Engineer: The target is an MFS transporter from Pseudomonadota: MGTAFEGVSTMNGPPPVDAAAFKNGMRRLAGAVCILTVRKGGMRAGLTATAVMSVSAQPPRLMVCMNRGVFAHDLLEVGGPLCVNVLGADSLGDARRFAGMVDGVIGDERFRRGAWRDGEAGAPVLDDALAAFECRVVEMIPASSHTMVLCEVVGLRTPGADEAAGRSGQPLVYFDGRFASIGEL

The starting minibinder is: GSELYEITEKEFKELRAFYDKNGIKDKNSPDNFLAWSVITKEGEKLRVYLYKIDGKYYLLIALA

Analyst: All structures and binding outcomes here are predictions, unsupported by any experiment.

Engineer: What does S2Q do in the binder's first strand?

Analyst: The starting design has no reliable docking position, so S2 has no assignable partners. Computed binding goes down. The mutant's placement is also uncertain, leaving the cost of the longer side chain unexplained.

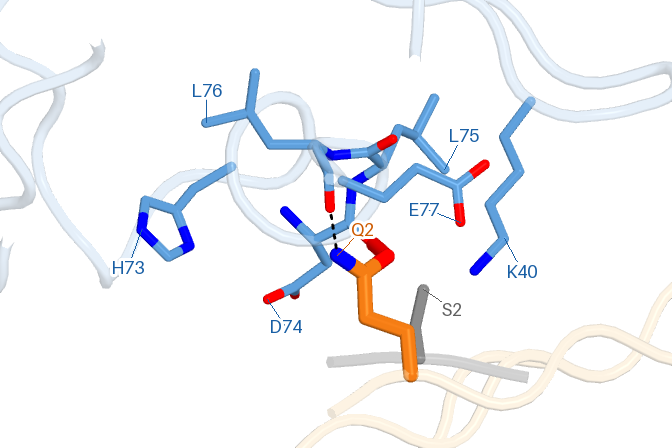
S2Q near target K40, D74 and L75, with the old side chain gray, the new one orange and target residues blue. Only one of the repeated predictions is pictured each time, with dashes for its possible hydrogen bonds; the text counts only contacts that most of the models share.

Engineer: And L4A, on the same strand?

Analyst: What L4 touches is likewise unknown. Trimming it to alanine is predicted to be neutral. The complex remains unresolved, so this says little about leucine's value in a docked binder. The start stays the incumbent.

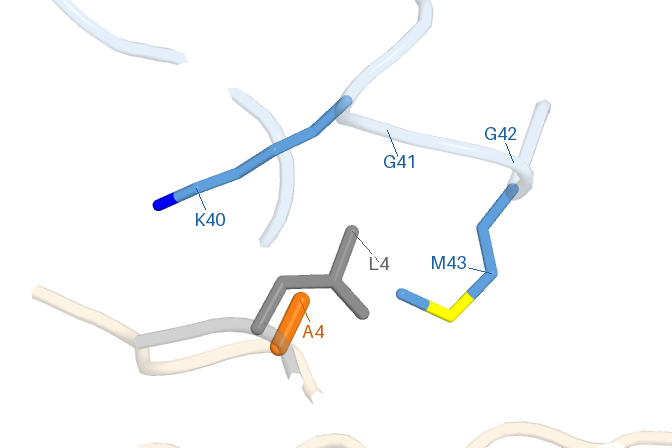
L4A with target K40, G41, G42 and M43.

Engineer: What about Y49H, in the third strand?

Analyst: Y49 has no dependable contacts in the incumbent. The mutant is a poorer predicted binder, and without a trustworthy arrangement I cannot say why the smaller ring loses.

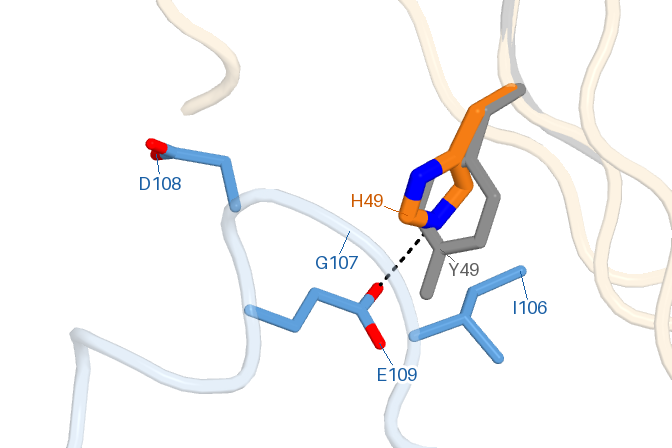
Y49H with target I106, G107, D108 and E109, the old binder overlaid on the new pose.

Engineer: How does D54W fare, in a binder loop?

Analyst: The aspartate's partners are undefined too. Exchanging its charge for a large aromatic ring is expected to reduce affinity. No credible interface emerges to supply a reason.

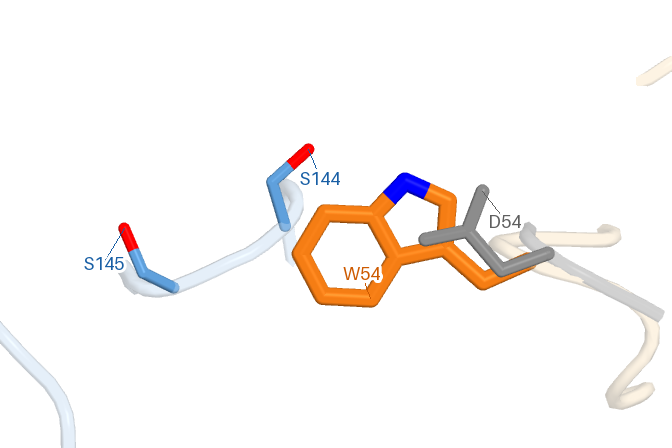
D54W with target S144 and S145, the old binder overlaid on the new pose.

Engineer: Does an aliphatic side chain suit position 49, as in Y49L?

Analyst: Against the same unplaced tyrosine, leucine is predicted to be deleterious. Its contacts are equally uncertain, and Y49 stays.

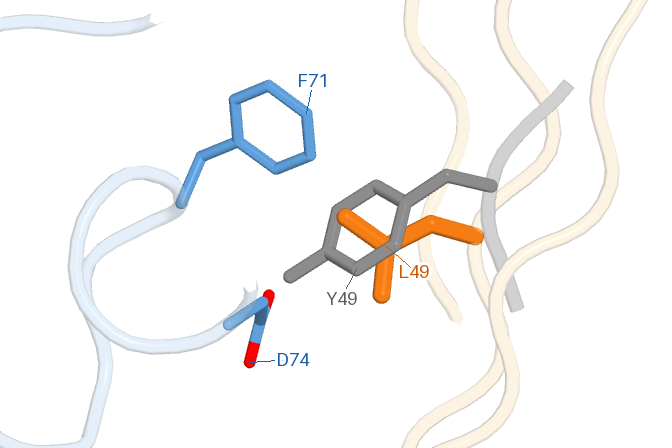
Y49L with target F71 and D74.

Engineer: What about Y51I, further along that strand?

Analyst: Y51 has no settled position on the target. Computed binding goes up sharply, making this mutant the incumbent. The binder now docks convincingly, with I51 against target M43 and F71. A compact hydrophobic side chain probably fits beside them where a long aromatic one is awkward.

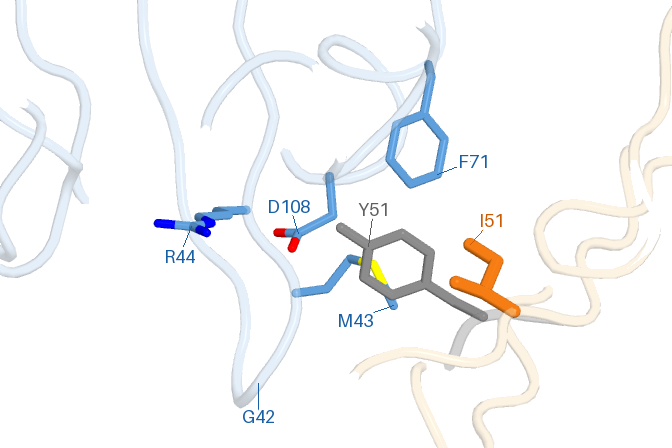
Y51I with target M43, F71 and D108.

Engineer: With I51 carried forward, what does S2N do?

Analyst: Binder S2 now hydrogen-bonds through its backbone to target K40, and also bonds to the backbone of target D74. Asparagine is expected to reduce affinity. It keeps the D74 bond but loses the link to K40, perhaps because its extra bulk shifts the strand.

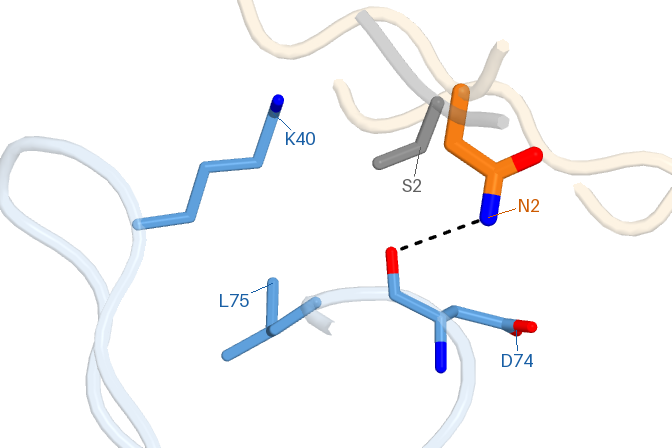
S2N with target K40, D74 and L75.

Engineer: And A35R, in the second strand?

Analyst: A35 makes no consistent contact with the target. The mutation is predicted to be beneficial and joins the incumbent. R35 hydrogen-bonds to the backbone of target G69, so arginine's length likely brings a donor to a loop that alanine cannot reach.

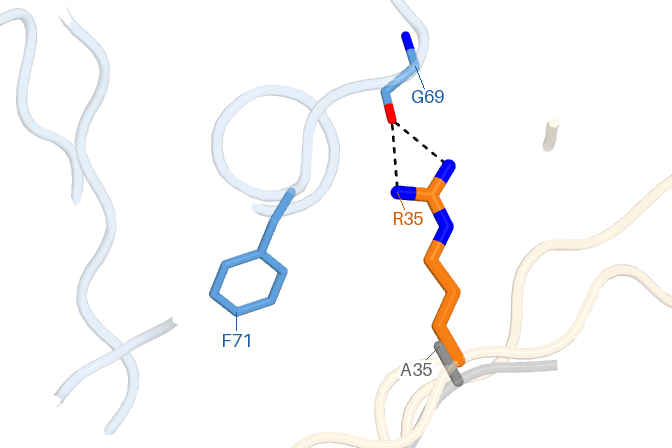
A35R with target G69 and F71.

Engineer: What happens when I51E puts a charge in the third strand?

Analyst: I51 rests against target M43 and F71. The mutant is a better predicted binder and becomes the incumbent, retaining R35. E51 gives up F71, still touches M43 and hydrogen-bonds to the backbone of target D108. Elsewhere, binder S2 gains a further bond to target K40, while binder L4 and Y58 meet target G41 and G42, respectively. Glutamate's carbon stem may preserve some packing while its carboxylate anchors the strand, helping its neighbours settle.

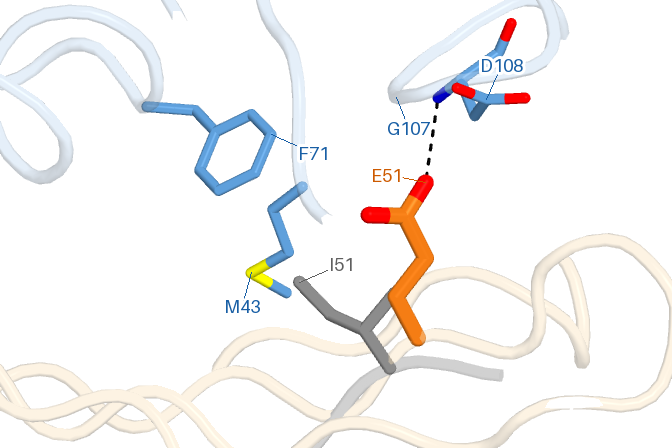
I51E with target M43, F71, G107 and D108.

Engineer: How does S2Y compare with that incumbent?

Analyst: S2 is hydrogen-bonded to target K40 and the D74 backbone. With tyrosine, computed binding goes down. Those bonds vanish and Y2 only grazes both residues, suggesting that the ring is too large for serine's close polar fit.

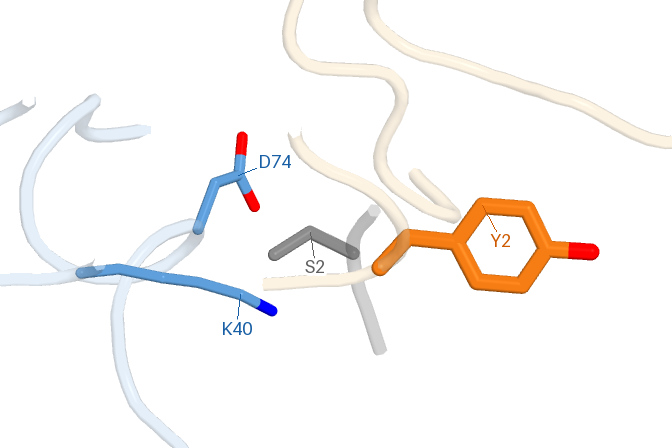
S2Y with target K40 and D74.

Engineer: And I53Y, in the third strand?

Analyst: I53 leans on target D108. The change is predicted to be deleterious, although Y53 keeps that contact and adds a hydrogen bond to the backbone of target G42. The contacts do not account for the decline.

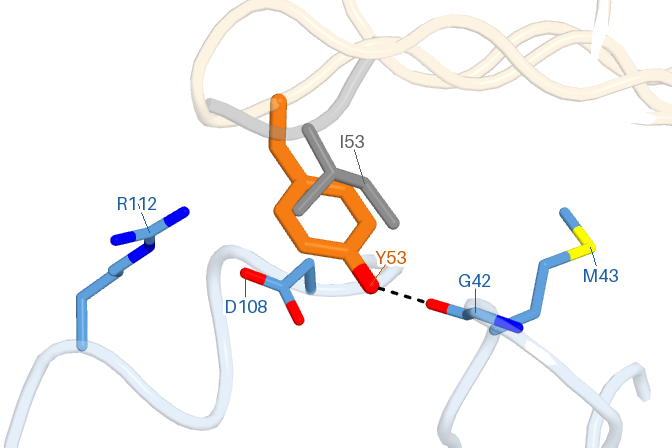
I53Y with target G42, M43, D108 and R112.

Engineer: What if E51Y restores the starting residue?

Analyst: E51 touches target M43 and bonds to the D108 backbone. The mutant is a far poorer predicted binder. Tyrosine makes those same contacts, so they cannot explain the gap. Since both isoleucine and glutamate outperform it, the rigid ring may simply be hard to accommodate.

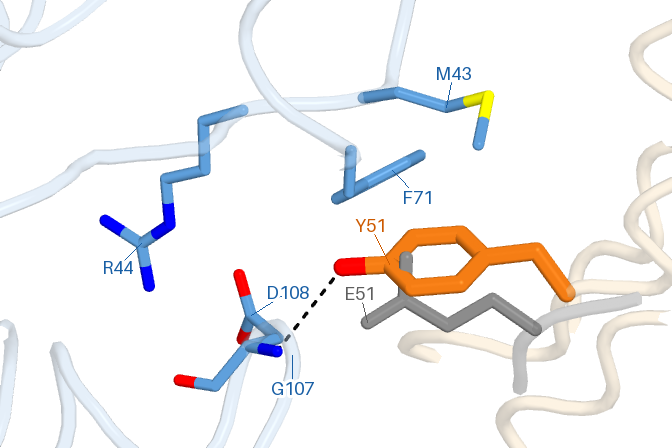
E51Y with target M43, F71 and D108.

Engineer: What does F33M do in the second strand?

Analyst: F33 lies against target F71, I106 and G107. Methionine is expected to reduce affinity greatly. It retains F71 and G107, but both it and binder P30 lose I106. Binder D31 picks up target F71 and binder N32 meets I106, apparently without compensating. The broad, flat ring probably spans this patch better than a flexible chain can.

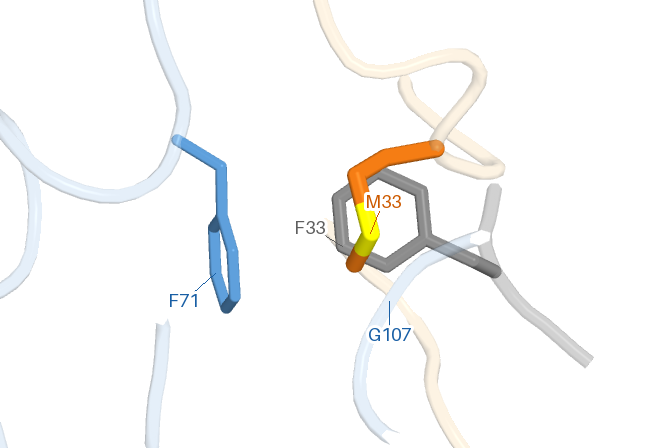
F33M with target F71 and G107, the old binder overlaid on the new pose.

Engineer: And the charge reversal E3K, in the first strand?

Analyst: E3 only brushes target K40. Computed binding is essentially unchanged, and the incumbent keeps E3. K3 finds no lasting partner, which suggests this position contributes little with either charge.

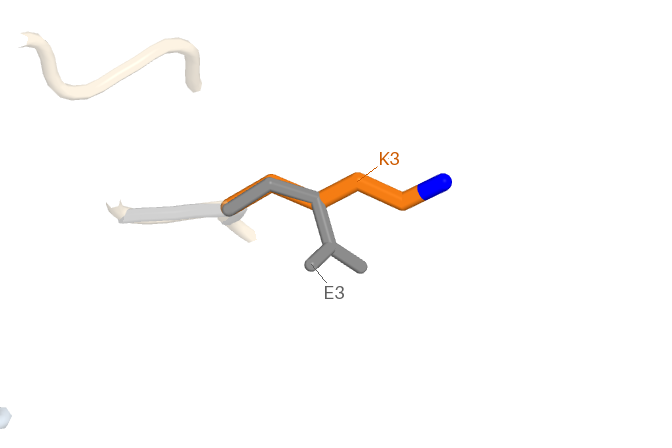
E3K, with no target residue near enough to draw.

Engineer: What about Y49K, in the third strand?

Analyst: In the incumbent, Y49 sits against target F71 and D74 and hydrogen-bonds to D74. Lysine is predicted to be strongly deleterious. K49 touches F71 but loses D74, despite their opposite charges. Binder D31 gains contacts with target V70 and F71, but binder S2 loses a bond to target K40, and binder P30 and F33 part from target I106 and F71, respectively. Tyrosine's combination of ring and hydroxyl seems to organize the surrounding interface. That would also fit the histidine and leucine results, though those complexes are uncertain.

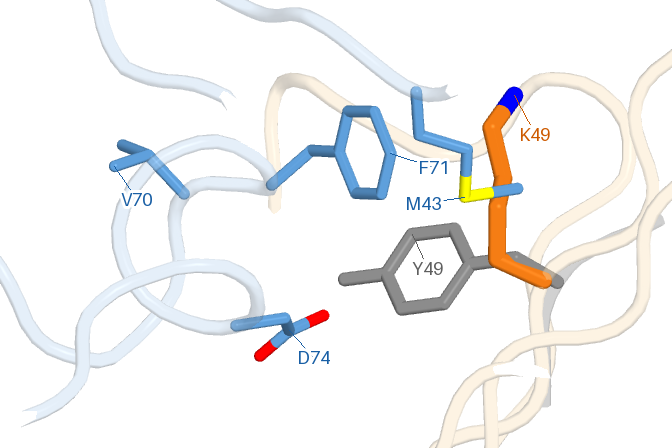
Y49K with target M43, V70, F71 and D74.

Engineer: Which design ranks best overall?

Analyst: The one carrying A35R/Y51E relative to the start. It is a far better predicted binder, with a confidently modelled interface: GSELYEITEKEFKELRAFYDKNGIKDKNSPDNFLRWSVITKEGEKLRVYLEKIDGKYYLLIALA

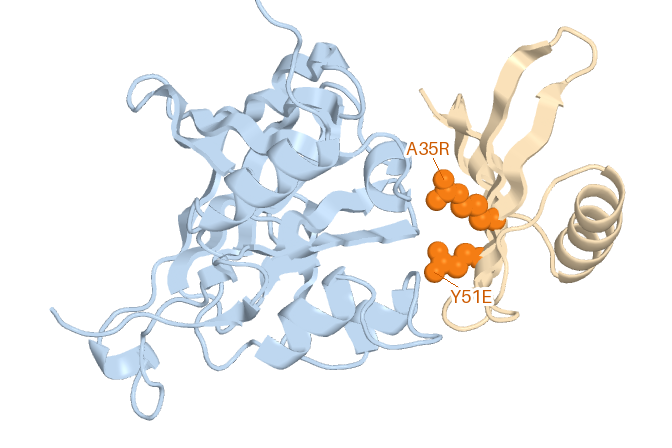
The final complex, with the target pale blue, the binder pale orange and the A35R/Y51E side chains as orange spheres.

Engineer: What does this target want from a binder?

Analyst: The predictions favor a sheet that covers target M43 and F71 and hydrogen-bonds to the backbone nearby. On the binder, that means phenylalanine at 33 for packing, tyrosine at 49 to engage target F71 and D74, and glutamate at 51 to link target M43 with the D108 backbone. A small serine suits position 2, and a long arginine at 35 reaches target G69.

In the model, binder L4, I53, Y58 and L60 add packing, while binder R47 and D54 form salt bridges with target D74 and R112, respectively, though R47, Y58 and L60 are untested by mutation. The predictions disfavor tyrosine at 51 or 53, larger residues at 2, and loss of the rings at 33 and 49.